# Mutating a nanobody against a Flavobacterium receiver domain

The target was a response regulator receiver domain-containing protein from Flavobacterium.

Target sequence: MDKKLLIAIVDDDLIFQFIAERLIESINSEHQTIIFSDGKEAIDFIDSNRNEIDTLPDIIFLDINMPVMNGWQFLNKYIEIKSKIEKEITIYIVSSSKNPDDFIKAENINEVTDYIVKPINREKYTSILDSFCK

Starting nanobody, numbered sequentially along the chain: DVQLVESGGGLVQPGGSLRLSCAASGFTSSISAMGWFRQAPGKEREFIGAIEVDSGRTWYAYSEKGRFTISRDNSKNTLYLQMNSLRPEDTAVYYCAAKVRWGNTPGYRLYWGQGTLVTVSS

The predicted pose of the binder on its target:
Amino acid sequence: MDKKLLIAIVDDDLIFQFIAERLIESINSEHQTIIFSDGKEAIDFIDSNRNEIDTLPDIIFLDINMPVMNGWQFLNKYIEIKSKIEKEITIYIVSSSKNPDDFIKAENINEVTDYIVKPINREKYTSILDSFCK
Amino acid sequence: DVQLVESGGGLVQPGGSLRLSCAASGFTSSISAMGWFRQAPGKEREFIGAIEVDSGRTWYAYSEKGRFTISRDNSKNTLYLQMNSLRPEDTAVYYCAAKVRWGNTPGYRLYWGQGTLVTVSS
């Protein structure tokens, strides 16, 4: 059995939240998900648990357009604190935006592994999750 | 933890009506939203509608507007789906889902029921 992962879904869209969790569970029922409805909830969780390796996510799927704190604002805050976080966290942007400026902006952020345009399907989740379980 | 158990599925003729129930147990005071989804054979799971627990606000998938009604009995922690004017394409397994606050820190966990089968056929 491969590594159990904790996956964070940071997205304000209730439908996306449920479908993403369902797809991840269908790939490996031992993976766990945690949902954040905006960037502020997510960064507060990470900062509060920065020394808690087993509580911090392995992977973050990060939406851009969210209320309160958007994905770019989350990334700025994350970069400020990441040296104090006791775990390597892998971040993918998952967004409906096809704007080339957003793609370029993401490309210039070292902490972002990839930019994925919605919709994201089961095969794409499988590819990403399997890369962690090798 | 929250457990969700759907009931009320069965065989119904086209044009008929059916009321589904979803009983929630466990840490039900932490439920922030509940919803209904369905999955037809060979298709992806799709959204039907949802309700925010505190506000009572509901919303529905556009295709289901006017035929389906979501309601919740707070005293029984039970979510309902009233389905009217049923069609053969409504044949699916219907799932209840809940968004539940995680502990004292920000974040939510999502829970699904095991589903109840609805078959619309003459």

Nothing was measured at the bench: every structure and every effect on binding was a computed prediction.

## Round 1: Gly107Met

Gly107, in the binder's CDR3 loop, only grazed target Ile34, Ile35 and Phe36 before it became methionine. Frankly, the mutant looked like a large step backward in predicted binding, and the starting design remained the incumbent, or best so far. Met107 lay against target Ile34, Phe36 and Phe45, but accommodating so long a side chain may have strained the loop.

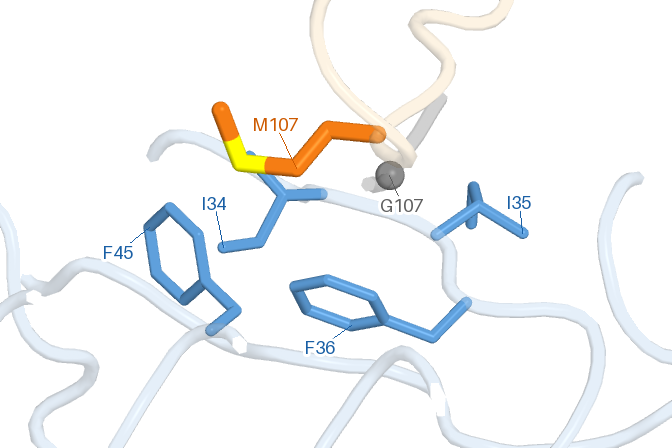
Gly107Met beside target Ile34, Ile35, Phe36 and Phe45, with the old side chain gray, the new one orange and target residues blue. The close-ups each come from a single predicted structure, whose polar contacts are dashed; the text goes by what most predictions agree on, which may be fewer bonds.

## Round 2: Tyr108Leu

Binder Tyr108, in CDR3, rested on target Ile35 and shared a backbone-to-backbone hydrogen bond with that strand residue. When introduced here, leucine severely impaired predicted binding and was dropped. The mutant could not be placed on the target with confidence. One inference was that this backbone pairing needed support that leucine's side chain could not give.

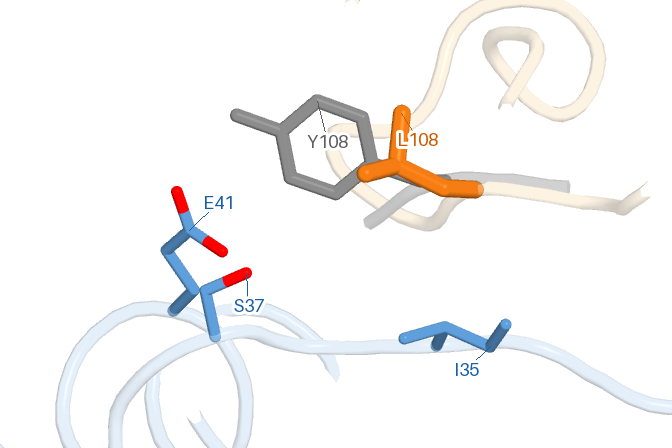
Tyr108Leu with target Ile35, Ser37 and Glu41.

## Round 3: Ala97Phe

Ala97, at the base of the binder's CDR3, touched Phe18 on a target helix and was replaced by phenylalanine. The computed consequence for complex formation was a large loss, so alanine stayed. Phe97 still met target Phe18, but its ring probably crowded a space already bordered by binder Phe37, Leu110 and Trp112.

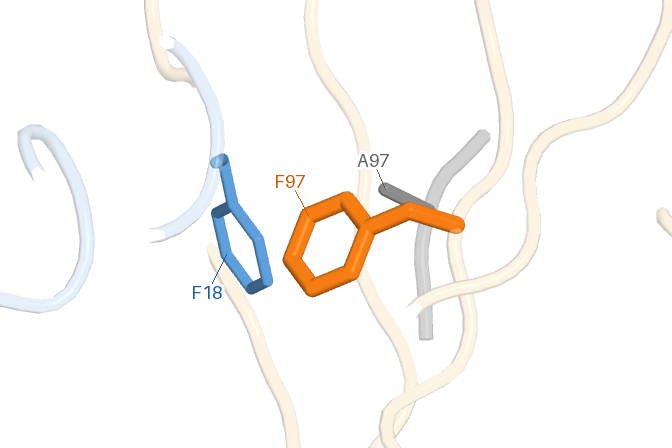
Ala97Phe with target Phe18.

## Round 4: Gly107Ala

Binder Gly107, in faint contact with target Ile34, Ile35 and Phe36, this time became alanine. The mutant looked like an improvement in predicted binding and became the incumbent. Ala107 nestled against target Phe36 and Phe45, and binder Thr105 now reached Phe45 too. A methyl group apparently fitted this hydrophobic patch, where methionine had been too much.

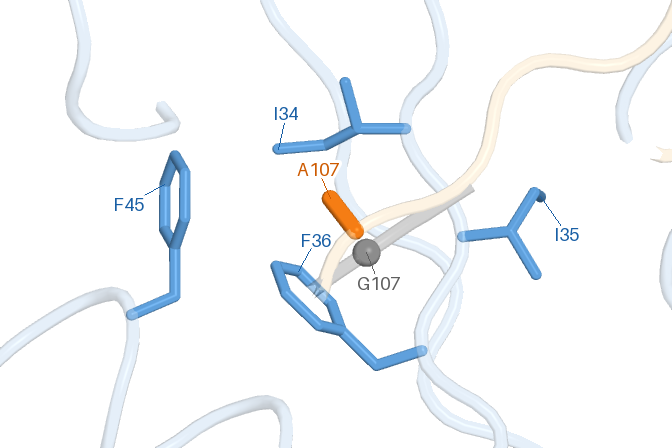
Gly107Ala with target Ile34, Ile35, Phe36 and Phe45.

## Round 5: Tyr111Arg

Binder Tyr111, in CDR3, only brushed target Phe18. Introducing arginine impaired modelled binding, and the incumbent stood. Arg111 was equally peripheral, but neighbouring binder Trp112 lost its contact with target Arg22. The tyrosine may have helped position that tryptophan, or extra positive charge may have been unwelcome near Arg22.

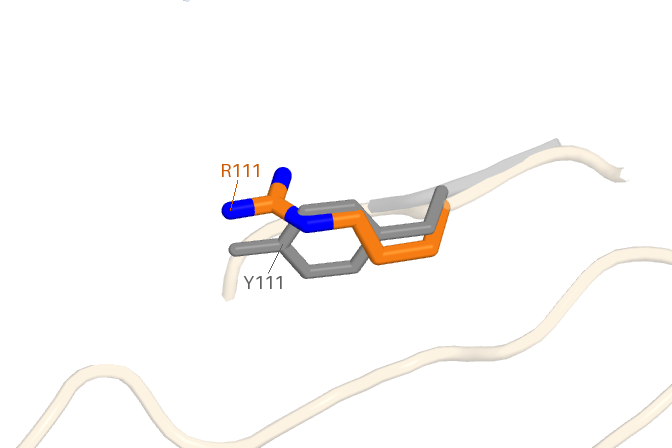
Tyr111Arg, with no target residue near enough to be drawn.

## Round 6: Leu110Ile

Binder Leu110, in CDR3, sat between helix residues Gln17, Phe18 and Glu21 and strand residue Ile35 of the target. Changing it to isoleucine brought a predicted gain in complex formation, and the mutation joined Gly107Ala in the incumbent.

Ile110 touched the same residues. Elsewhere, binder Glu44 gained a salt bridge to target Arg122, while binder Lys99 stopped leaning on target Leu14 and Phe18, and binder Ala107 left target Phe45. These mixed shifts did not explain the gain, though isoleucine's branching near the backbone may have suited an extended chain.

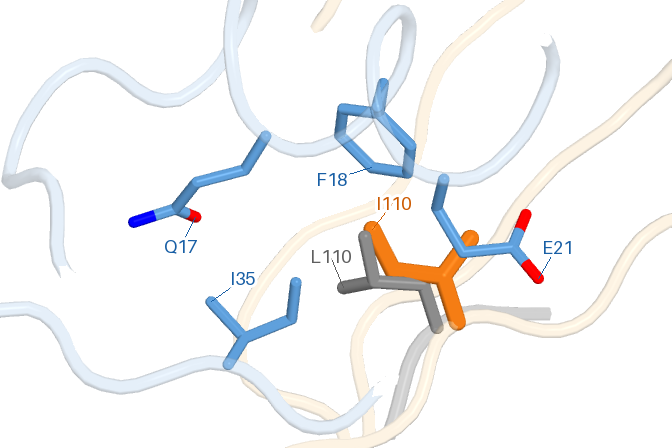
Leu110Ile with target Gln17, Phe18, Glu21 and Ile35.

## Round 7: Lys99Phe

Binder Lys99, in CDR3, was hydrogen-bonded to target Gln17 and Ser37 when phenylalanine replaced it. Honestly, the mutant looked like a major setback for predicted binding, and it was discarded. No reliable arrangement of the complex emerged. A phenyl ring cannot donate lysine's hydrogen bonds, so the mutation probably removed a polar anchor.

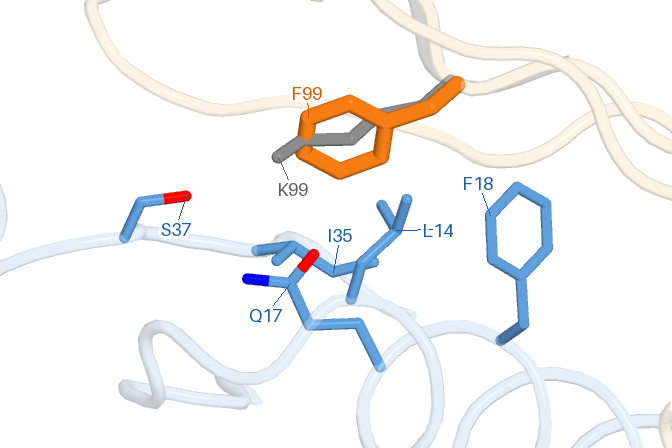
Lys99Phe with target Leu14, Gln17, Phe18, Ile35 and Ser37.

## Round 8: Gly35Phe

Gly35, in the binder's CDR1, scarcely reached target Phe18. When placed here, phenylalanine sharply weakened predicted binding, so glycine was retained. The new ring contacted target Leu14 and Phe18, and binder Lys99 and Pro106 picked up target Phe18 and Phe36, respectively. However, Lys99 lost its hydrogen bond to target Ser37, binder Ala33 left Leu14, and the salt bridge from binder Glu44 disappeared. The added bulk seemed to displace more useful interactions.

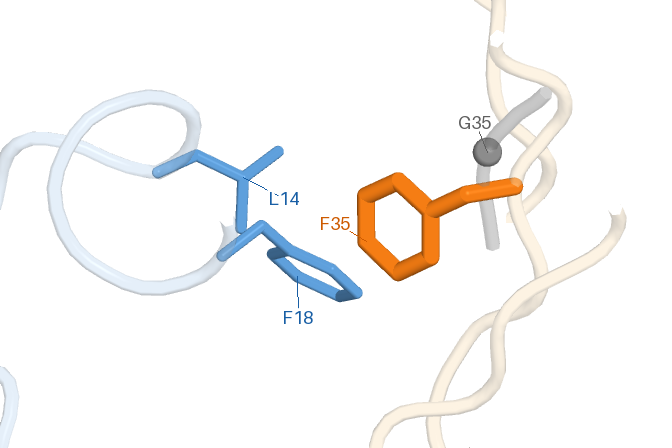
Gly35Phe with target Leu14 and Phe18.

## Round 9: Ala33His, Asn104Asp and Pro106Thr

Three binder residues changed together. Ala33 in CDR1, which touched target Leu14, became histidine. In CDR3, Asn104, which had no lasting target contact, became aspartate, and Pro106, which lay against target Glu41 and Phe45, became threonine. The computed consequence for binding was a gain, and all three entered the incumbent.

His33 still touched Leu14, and Asp104 found no steady partner. Thr106 stayed against Glu41 and hydrogen-bonded to its backbone, something proline's side chain cannot do. Binder Ala107 regained target Phe45, while binder Glu44 lost its salt bridge. The new hydrogen bond plausibly helped, but no single mutation could be credited.

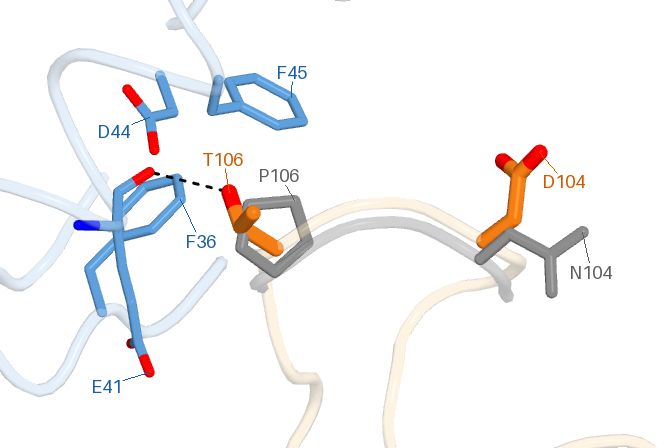
Pro106Thr and Asn104Asp with target Phe36, Glu41, Asp44 and Phe45.

## Round 10: Trp102Leu, Thr105Gly and Arg109Tyr

In the binder's CDR3, Trp102 covered target Ile34 and Phe45, Thr105 touched Phe45, and Arg109 lay along Ile34 while hydrogen-bonding to the backbone of target Thr33. They became leucine, glycine and tyrosine, respectively. The mutant looked like a step backward in predicted binding and was set aside.

Leu102 only skimmed Ile34, and Gly105 made no consistent contact. Tyr109 kept Ile34 and traded the Thr33 bond for packing and a hydrogen bond with target Gln32. Binder Ala107 shifted from Phe45 to Ile34. Uncovering the hydrophobic Phe45 ring was a likely cost, although the mutations were not tested separately.

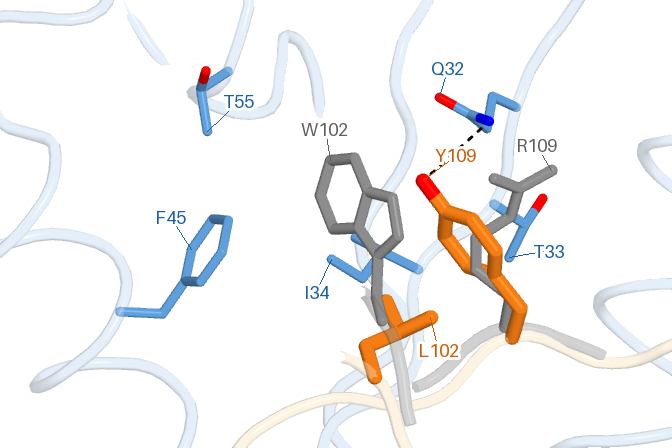
Arg109Tyr and Trp102Leu with target Gln32, Thr33, Ile34, Phe45 and Thr55.

## Round 11: Tyr108Phe

Binder Tyr108 still paired its backbone with that of target Ile35. Introducing phenylalanine had essentially no effect on predicted binding, so the incumbent kept tyrosine. Phe108 preserved the backbone hydrogen bond. Set beside the leucine result, this suggested that the aromatic ring mattered and the hydroxyl was dispensable.

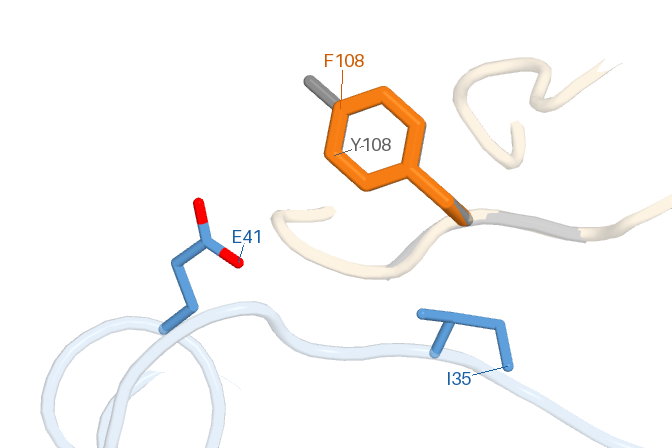
Tyr108Phe with target Ile35 and Glu41.

## Round 12: Trp59Tyr

Trp59, in the binder's CDR2, leaned on target Leu14 and was changed to tyrosine. The modelled consequence for complex formation was negligible, and tryptophan stayed. The smaller Tyr59 had no persistent target contact, implying that this bit of packing contributed little.

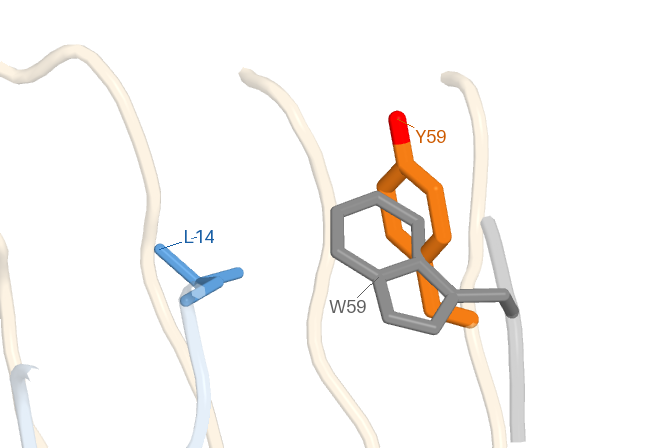
Trp59Tyr with target Leu14.

## Round 13: Thr106Asn, Arg109Ala and Ile110Asn

Binder Thr106 touched target Glu41 and bonded to its backbone, binder Arg109 engaged target Ile34 and the Thr33 backbone, and binder Ile110 sat among target Gln17, Phe18, Glu21 and Ile35. They became asparagine, alanine and asparagine, respectively. This mutant looked like a long step backward in predicted binding, and the incumbent held.

Asn106 still touched and hydrogen-bonded to Glu41, though no longer to its backbone, and Ala109 lost steady contact altogether. Asn110 bonded to the Gln17 backbone while lying against Phe18, Glu21 and Ile35. Putting a polar amide in that largely hydrophobic seam was probably costly, but any of the three changes could have contributed.

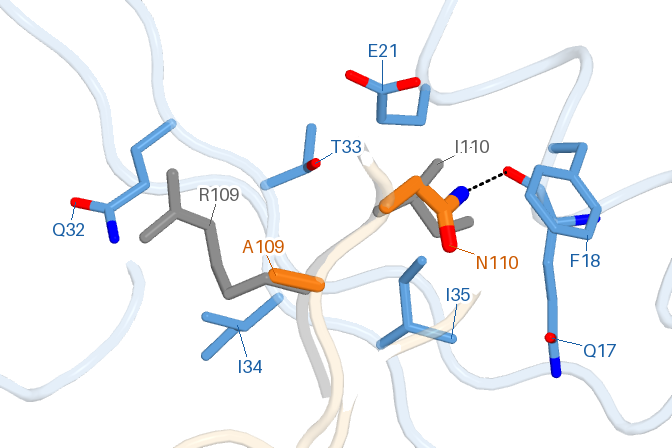
Ile110Asn and Arg109Ala with target Gln17, Phe18, Glu21, Gln32, Thr33, Ile34 and Ile35.

## Round 14: Ala97Val

Binder Ala97 still rested against target Phe18. When introduced here, valine left predicted binding about the same and was not carried forward. Val97 kept the Phe18 contact. The site apparently tolerated modest growth without rewarding it, whereas phenylalanine had exceeded the room available.

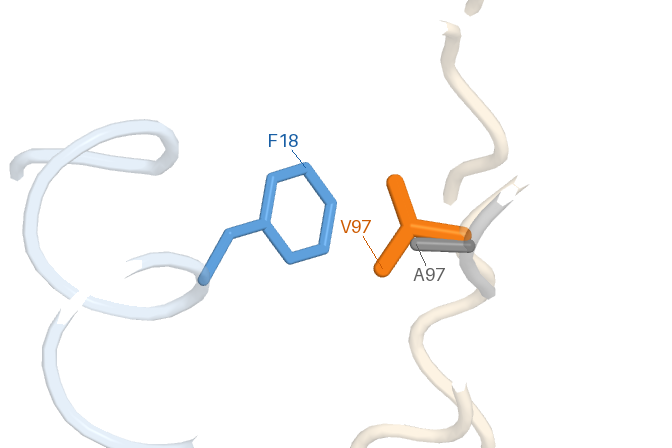
Ala97Val with target Phe18.

## Round 15: Lys99Glu

Binder Lys99, hydrogen-bonded to target Gln17 and Ser37, became glutamate, reversing its charge. The predicted consequence for complex formation was a large loss, and lysine stayed. The modelled complex was too uncertain for contacts to be read. Glutamate is polar, but like phenylalanine it lacks lysine's long, positively charged hydrogen-bond donor, which could account for both results.

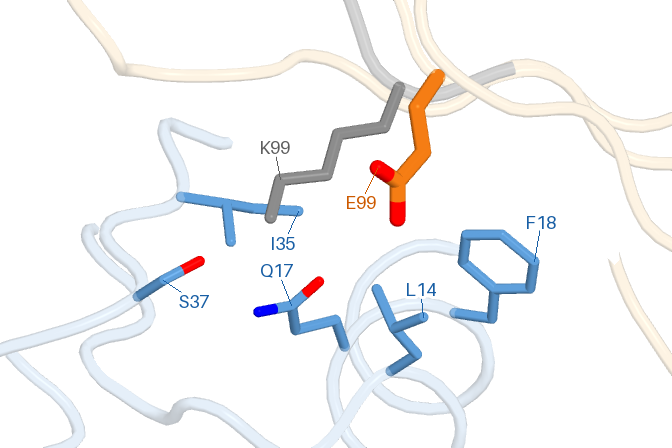
Lys99Glu with target Leu14, Gln17, Phe18, Ile35 and Ser37.

## The final design and what the target favored

The best design was the incumbent from round 9, carrying Ala33His, Asn104Asp, Pro106Thr, Gly107Ala and Leu110Ile. It ranked far above the start in predicted binding, and its interface was modelled with confidence.

Final sequence: DVQLVESGGGLVQPGGSLRLSCAASGFTSSISHMGWFRQAPGKEREFIGAIEVDSGRTWYAYSEKGRFTISRDNSKNTLYLQMNSLRPEDTAVYYCAAKVRWGDTTAYRIYWGQGTLVTVSS

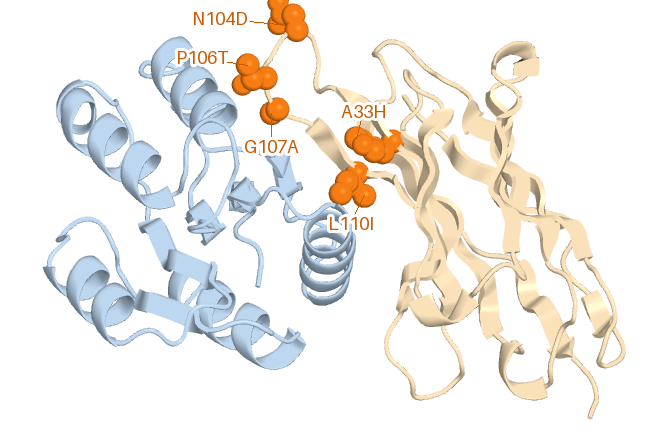
The whole final complex, with the target pale blue, the binder pale orange and side chains that differ from the start as orange spheres.

The predictions favored a binder whose CDR3 carried most of the interface. Along the target strand containing Ile35, they preferred an aromatic residue at binder position 108, either tyrosine or phenylalanine, paired backbone to backbone. They also preferred alanine at 107 against target Phe36 and Phe45, and lysine at 99 reaching target Gln17 and Ser37. Binder Trp102 and Thr105 covered Phe45, while binder Thr106 and Arg109 bonded to the target backbone, although these four were only tested in combinations.

Around target Phe18, the predictions favored close hydrophobic packing: isoleucine over leucine at binder position 110, alanine or valine at 97, and glycine over phenylalanine at 35. Binder framework residues Phe37, Phe47 and Trp112 lined the same helix but were never varied.

The changes to avoid, by these predictions, were bulky side chains at binder positions 35, 97 and 107, loss of the ring at 108, replacement of Lys99, arginine at 111 and, less certainly, a polar residue at 110 or smaller side chains over target Phe45.